The target is a bacterial cupin type-1 domain-containing protein.

Target sequence: MRGTLALAFVIAQATAFAQSPAATPAIDIPKADLEATLARAPAAGVMDQQIRVVDIGKYNVAVGVLHRAAKAKHTAISHAQVTEVYHILQGSGMLVTGGAIVDATPVAPDSETAKVLVGPSTTGPSIRNGRTRKVSPGDTIVIPPGVAHWFTSVDDDMNYLVVRVDADHVLPAGYVNPALKK

Starting minibinder sequence: SEKEEELEELEKLLELIIEELQKQPDKNSLESEQLRDNIIEVMKEIAKVNGGDPASEKQKKLKIAAIPLLLS

Predicted structure:
């Protein structure tokens, strides 16, 4: 009798665990939102904008876009808790990953960059002892947390999609870029 | 000269970024924060290329225009 109750308890726990809560519905991010955001990029700067942060339960998935003008100054950065996936849309350049950020300083924790975009991060002018390669339209790059990254040069104005995986919930769930609201 | 041409390009870049920040409706947005960061980086590059020479009148005007935007 008591062995049967213990087995029923294990089965009930497995059944409850296997039954997911209501799934977050699919979230569409239309091309027009990406294009409208990229169209606001300054002629000569770097623009990195979060479009959406979607809470899928166990982690957040964020989608943003980044513009690098060819003549912009490009700095090195590392994100302590966020994985980034770059997908190059237009332009090409030289990307360094790994190594150590030279003259590293924290991104201010109360900045919009830290709170909205990339979480706790470290920045500096360059990377020492990283791996360098050219990136081009159609390339995808996965940058794990803690891996430094730096574009040393950009040949033409570069646009890329950035998907951010936020396992520690450091980004604002439910974020919608204010410039895209009515 | 090559230095003068590079400075002229950087000064034009700085002017464009300043103008874009001035047009922002929300000075506390992520977009405005990034425009301020871009201004700072271009100002650093101008100082580097200038190599200790006195600031030009254009550079002085641009710095005067930028400072209140960076303090906000």
């Amino acid at each position: 009798m008591r062995g049967t109750l213990a087995l029923a308890f294990v089965i009930a726990q497995a059944t409850a665990f296997a039954q997911s809560p209501a799934a977050t519905p699919a979230i569409d991010i239309p091309k027009a939102d990406l294009e409208a955001t990229l169209a606001r990029a300054p002629a000569a700067g770097v623009m990195d904008q979060q479009i959406r942060v979607v809470d899928i339960g166990k982690y957040n998935v964020a989608v943003g876009v980044l513009h690098r003008a060819a003549k912009a100054k490009h700095t090195a950065i590392s994100h302590a808790q966020v994985t980034e996936v770059y997908h190059i849309l237009q332009g090409s350049g030289m990307l360094v990953t790994g190594g150590a950020i030279v003259d590293a300083t924290p991104v201010a924790p109360d900045s919009e960059t830290a709170k909205v975009l990339v979480g706790p991060s470290t920045t500096g002018p360059s990377i020492r002892n990283g791996r360098t390669r050219k990136v081009s339209p159609g390339d995808t790059i996965v940058i794990p947390p803690g891996v430094a990254h730096w574009f040393t040069s950009v040949d033409d104005d570069m646009n890329y999609l950035v998907v951010r995986v936020d396992a520690d919930h450091v980004l604002p769930a439910g974020y919608v870029n204010p410039a895209l609201k009515k | 000269s090559e230095k003068e041409e590079e400075l002229e390009e950087l000064e034009k870049l700085l002017e464009l970024i300043i103008e874009e920040l001035q047009k922002q409706p929300d000075k506390n947005s992520l977009e405005s924060e990034q425009l301020r960061d871009n201004i700072i980086e271009v100002m650093k590059e101008i100082a580097k290329v200038n190599g200790g020479d006195p600031a030009s009148e254009k550079q002085k005007k641009l710095k005067i225009a930028a400072i209140p935007l960076l303090l906000s």

All structures are computer models, and all effects on binding are predicted from them, not measured.

## Step 1: Glu20Val

Glu20Val, in binder helix 1, is expected to reduce affinity relative to the starting design, which serves as the reference until a variant outranks it. Glu20 only grazes target Arg40, and the variant cannot be placed reliably on the target. Losing a negative charge near that arginine may matter, as may valine's low helix propensity. The change is dropped.

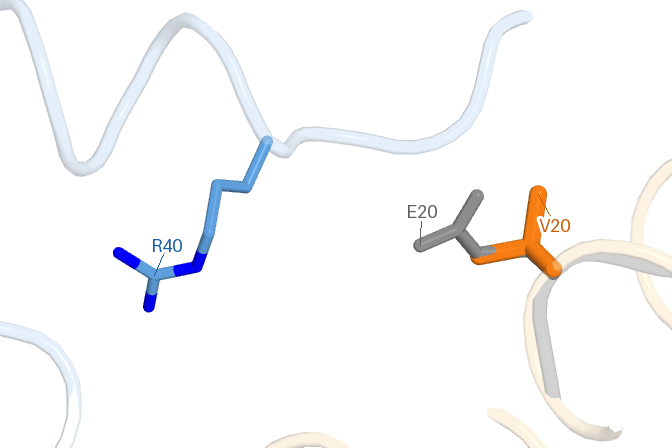
Glu20Val overlaid on the reference pose near target Arg40, with the old side chain gray, the new one orange and target residues blue. Throughout, dashed lines are the polar contacts of just the one model drawn; the text follows the consensus of the predictions, so the two can differ.

## Step 2: Leu30Ile

In binder helix 2, Leu30Ile is predicted to impair binding. Leu30 rests against target Gln49, Glu112, Thr113 and Leu117, whereas the variant has no dependable docked structure. Isoleucine is just as large and hydrophobic but branches closer to the backbone, which suggests that shape matters here. Leucine stays.

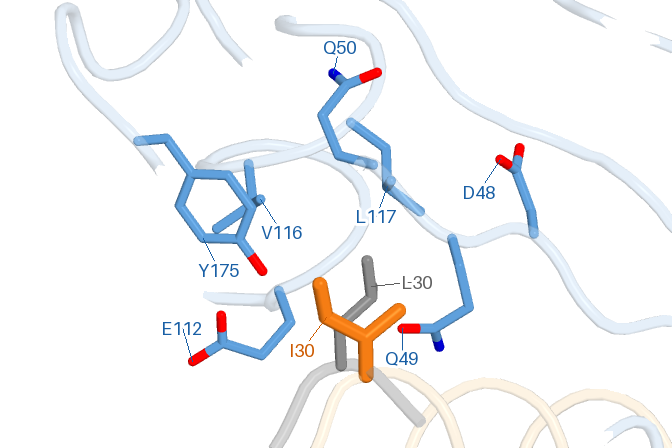
Leu30Ile among target residues including Gln49, Glu112, Val116 and Leu117.

## Step 3: Glu9Arg + Glu33Gln

Together, Glu9Arg + Glu33Gln are expected to reduce affinity. In the reference, Glu9 of helix 1 forms a salt bridge with target Lys71, while Glu33 of helix 2 hydrogen-bonds to the backbone of target Glu112 and Thr113 and to the Thr113 side chain. The variant's placement is uncertain. Arginine could repel the lysine, and neutral glutamine could accept weaker hydrogen bonds, but the effects cannot be separated. Neither change is kept.

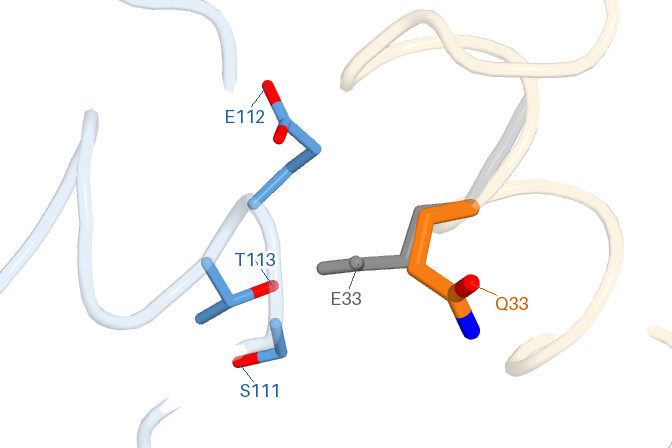
Glu33Gln superimposed on the reference pose beside target Ser111, Glu112 and Thr113.

## Step 4: Ile17Leu

Ile17Leu, in helix 1, is predicted to improve binding greatly. Isoleucine makes only glancing contact with target Ala44, while leucine packs against both Pro42 and Ala44. Moving the branch outward probably lets the side chain reach this small nonpolar patch on a target loop, and leucine also suits a helix better. The gain comes even though binder Lys48 now lies near the like-charged target Lys73. This variant becomes the reference.

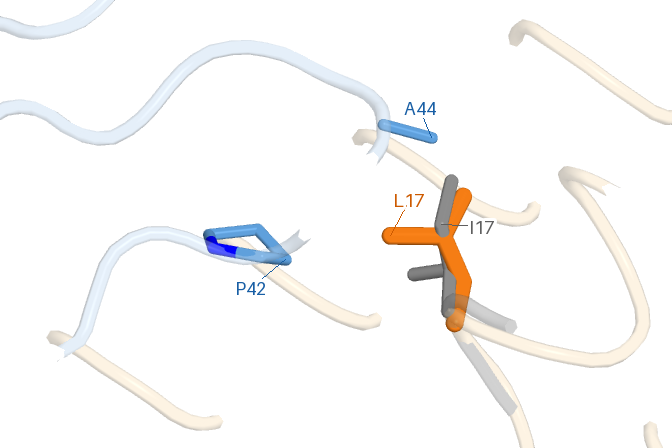
Ile17Leu next to target Pro42 and Ala44.

## Step 5: Leu17Arg + Leu30Asn

The pair Leu17Arg + Leu30Asn is expected to reduce affinity sharply. Binder Leu17 covers target Pro42 and Ala44, and binder Leu30 meets target Gln49, Glu112 and Leu117. With both replaced, no trustworthy complex emerges. Polar side chains plausibly give up hydrophobic packing on both helices, though either change could dominate. The reference keeps its leucines.

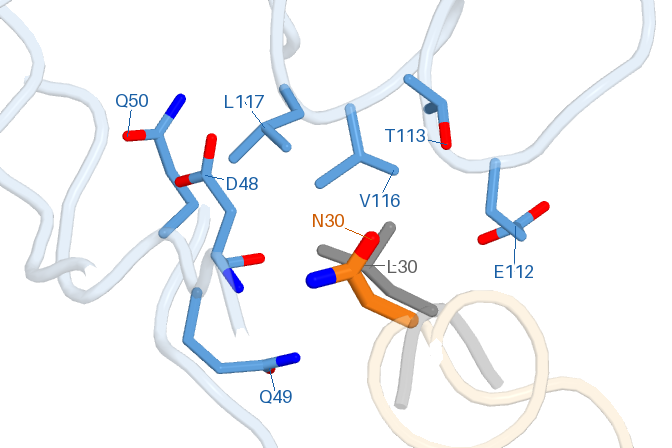
Leu30Asn laid over the reference pose, with target residues including Gln49, Glu112 and Leu117.

## Step 6: Leu35Ser

Leu35Ser, in helix 2, is predicted to impair binding and is set aside. Leucine sits against target Pro42, but serine makes no lasting contact. Binder Leu17 also loses Pro42, while binder Glu20 gains contact with it and a hydrogen bond to the backbone of target Ala43. These additions apparently cannot replace the nonpolar cover over the proline.

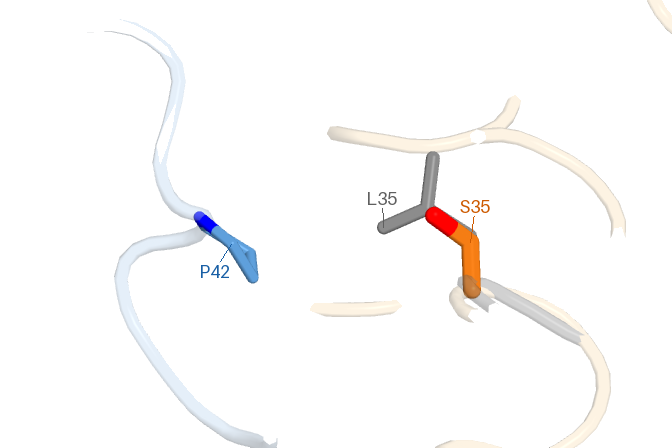
Leu35Ser beside target Pro42.

## Step 7: Glu31Asp

With Glu31Asp in helix 2, predicted affinity is essentially unchanged. The shorter aspartate preserves the salt bridge to target Arg40 and adds a hydrogen bond to target Gln49, and binder Glu41 picks up target Thr75. The extra contacts bring no evident benefit, so the reference retains Glu31.

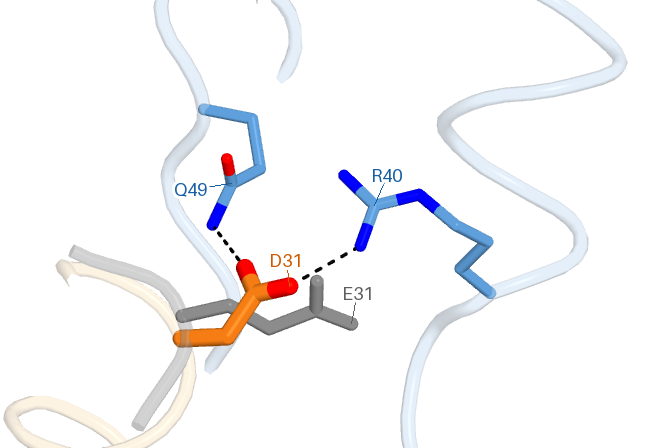
Glu31Asp with target Arg40 and Gln49.

## Step 8: Gln34Asn

Gln34Asn, also in helix 2, is expected to reduce affinity severely. Gln34 lies against target Asp48 and hydrogen-bonds to its backbone and to target Gln49. Asparagine is one methylene shorter and may struggle to reach the same partners in this design, but the variant's pose is too uncertain to tell. The change is not carried forward.

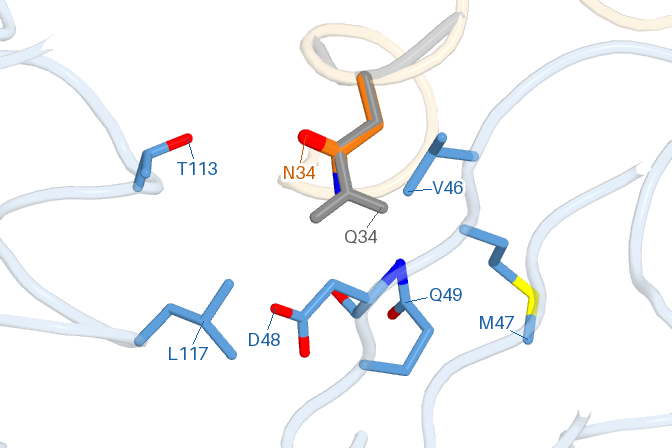
Gln34Asn overlaid on the reference pose, with target residues including Val46, Met47, Asp48 and Gln49.

## Step 9: Glu31Met + Glu41Ile

Two helix 2 changes, Glu31Met + Glu41Ile, are expected to enhance affinity. Met31 trades the salt bridge with target Arg40 for packing against Arg40, Met47 and Gln49. Ile41 contacts target Lys73 and Thr75, where the reference's glutamate meets only Lys73. Both may profit from covering the carbon-rich parts of polar side chains, but neither can be credited alone.

Elsewhere, binder Glu20 replaces Leu17 against target Pro42, binder Asn38 stops packing against target Val46, and binder Lys48 is no longer close to target Lys73. Both changes enter the reference.

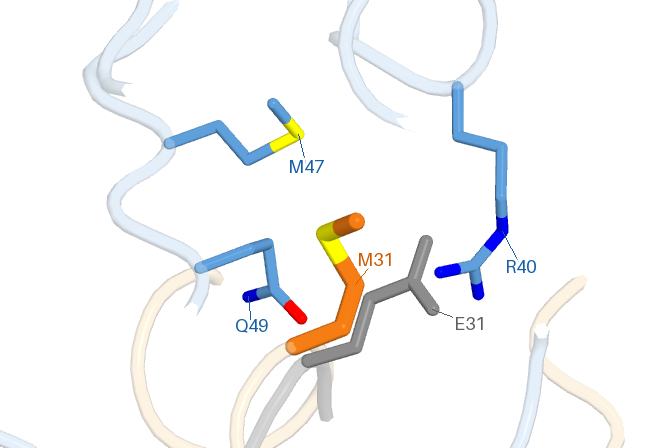
Glu31Met with target Arg40, Met47 and Gln49.

## Step 10: Leu16Phe + Glu33Tyr

Leu16Phe + Glu33Tyr is predicted to impair binding heavily. In the reference, Leu16 of helix 1 touches target Ala44, and binder Glu33 is hydrogen-bonded to target Glu112 and Thr113. The variant yields no credible binding mode. Either aromatic ring may be too bulky, and tyrosine cannot reproduce a carboxylate's hydrogen bonds. Both changes are discarded.

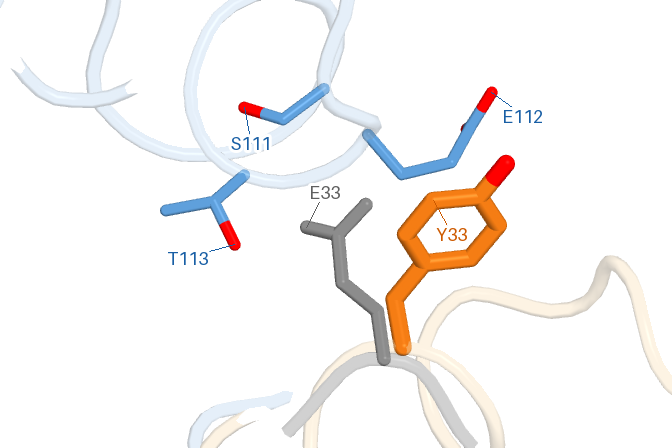
Glu33Tyr near target Ser111, Glu112 and Thr113.

## Step 11: Leu17Pro + Asn28Lys

A large reduction in affinity is expected from Leu17Pro + Asn28Lys. Binder Leu17 packs against target Ala44, while Asn28, in a binder loop, only brushes target Glu112. The new contacts cannot be assigned with confidence. Proline lacks a backbone NH and may well distort helix 1, although a contribution from the lysine cannot be excluded. The reference stands.

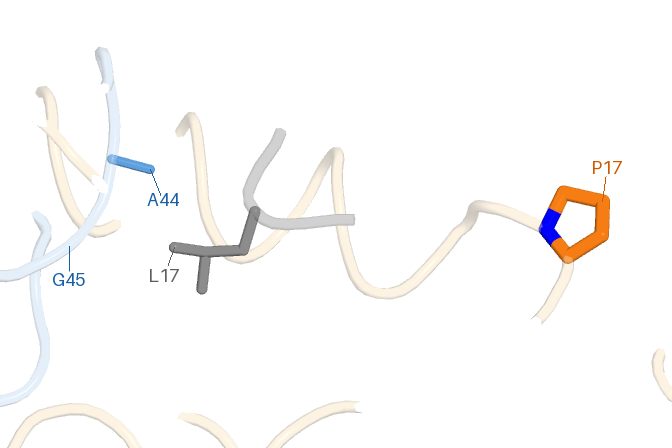
Leu17Pro superimposed on the reference pose by target Ala44 and Gly45.

## Step 12: Leu30His

Leu30His is predicted to impair binding substantially. Histidine still meets target Glu112 and Leu117 but loses Gln49. Binder Glu33 gives up target Ser111 and its hydrogen bond to the Thr113 backbone, and binder Leu13 shifts from target Ala44 to Ala72. New contacts from binder Glu20 and Met31 to target Ala43 and Pro42, respectively, do not appear to compensate. As with isoleucine, the likely cause is a poorer fit at a site that suits leucine, so Leu30 remains.

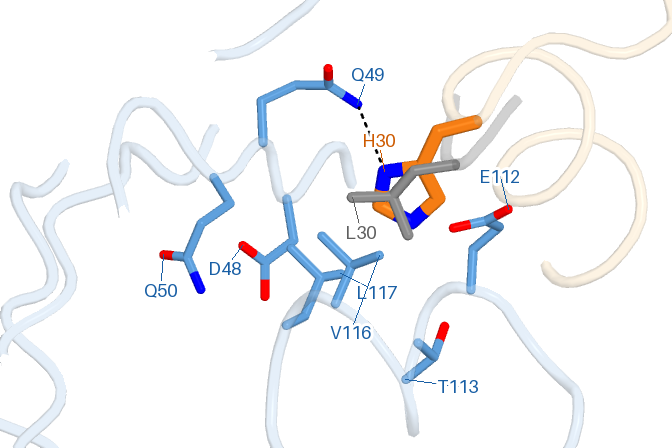
Leu30His among target residues including Gln49, Glu112, Thr113 and Leu117.

## Step 13: Leu13Gln

In helix 1, Leu13Gln is expected to enhance affinity strongly. Glutamine maintains leucine's contact with target Ala44 and adds a hydrogen bond to the backbone of target Lys71. Binder Glu9, one turn away, now packs against that lysine too. Glutamine seems to suit the site because its methylenes preserve the packing while its amide engages a second target loop. The variant is the new reference.

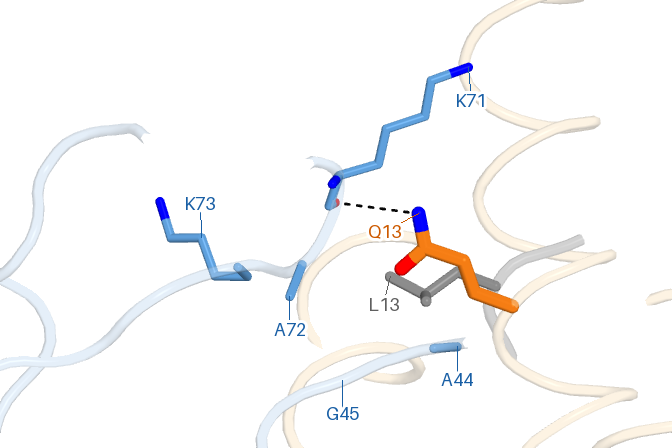
Leu13Gln with target Ala44, Gly45, Lys71, Ala72 and Lys73.

## Step 14: Gln34Asn + Leu35Ile

Gln34Asn + Leu35Ile is predicted to leave binding about the same. In place of glutamine's hydrogen bonds to target Asp48 and Gln49, Asn34 bonds to the backbone of target Val46 and Asp48 and rests on Met47. Ile35 contacts target Pro42, as leucine does.

The contrast with step 8 shows that a change's effect can depend on its surroundings. The tolerance could come from Ile35 or from the changes adopted since then. The reference keeps Gln34 and Leu35.

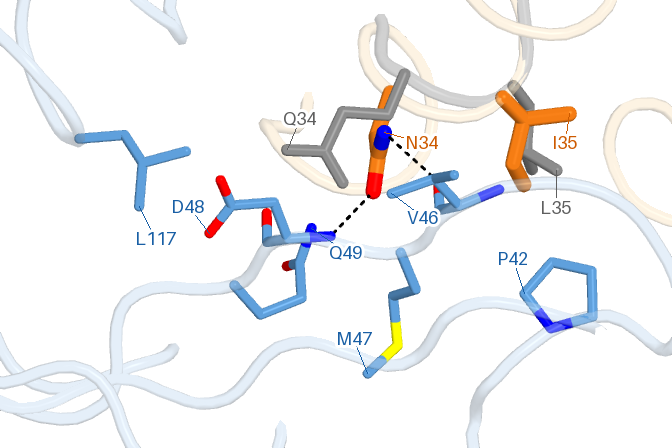
Gln34Asn + Leu35Ile with target residues including Pro42, Val46, Met47, Asp48 and Gln49.

## Step 15: Asp37Met

No appreciable shift in affinity is expected from Asp37Met in helix 2. Both side chains only skim target Thr113, although binder Asn38 regains its packing against target Val46. Position 37 is probably too peripheral for this swap to matter, and the change is not adopted.

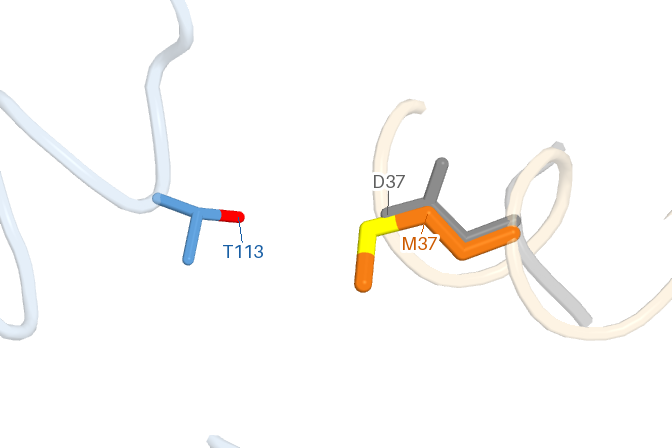
Asp37Met beside target Thr113.

## Step 16: Glu33Asn + Asn38Ser

Glu33Asn + Asn38Ser, both in helix 2, is predicted to impair binding. Asn33 loses the glutamate's hydrogen bonds and hardly reaches target Glu112. Ser38 keeps only faint contact with target Gly45 and Val46, where asparagine packs against the first and hydrogen-bonds to the backbone of the second. Binder Met31 gains target Pro42, but both new side chains appear too short for their partners. Their separate costs are unknown, and neither is kept.

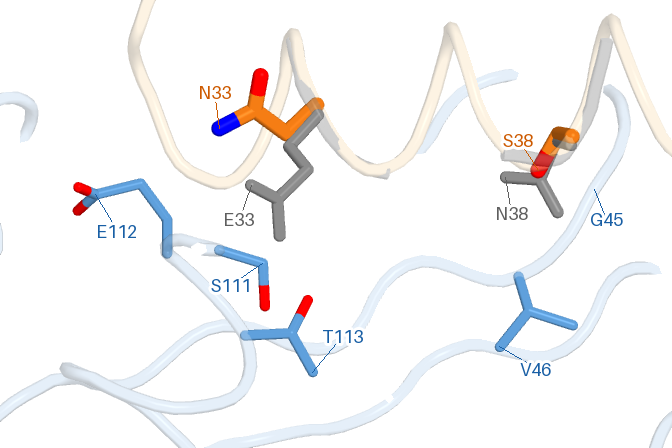
Glu33Asn + Asn38Ser with target Gly45, Val46, Ser111, Glu112 and Thr113.

## The resulting design

The best design overall carries Leu13Gln + Ile17Leu + Glu31Met + Glu41Ile. Its interface is modelled with confidence, and it is predicted to bind far better than the starting design.

Final sequence: SEKEEELEELEKQLELLIEELQKQPDKNSLMSEQLRDNIIIVMKEIAKVNGGDPASEKQKKLKIAAIPLLLS

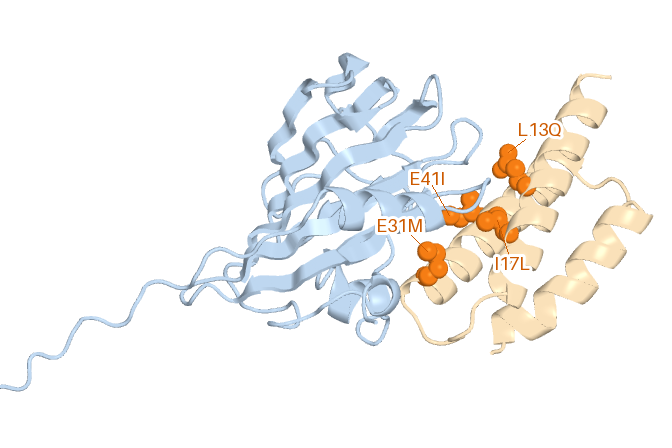
The whole final complex, with the target pale blue, the binder pale orange and side chains that differ from the start as orange spheres.

## What this target wants from a binder

On binder helix 1, the predictions favor leucines at 16 and 17 against target Ala44, glutamine at 13 to reach the backbone of target Lys71, and glutamates at 9 and 20 beside target Lys71 and Pro42. Gln13 and Leu17 have the clearest support, since each gives a large predicted gain as a single change.

On helix 2, they favor leucine at 30 against target Gln49, Glu112 and Leu117, and an aliphatic residue at 35 over target Pro42. Met31 and Ile41, supported only as a pair, extend the nonpolar packing. Binder Glu33, Gln34 and Asn38 supply hydrogen bonds to the target backbone, with asparagine at 34 tolerated in only one of two settings.

The predictions disfavor isoleucine or histidine at 30, serine at 35 and valine at 20. On the weaker evidence of paired changes, they also argue against proline or arginine at 17, replacing Glu33 and shortening Asn38.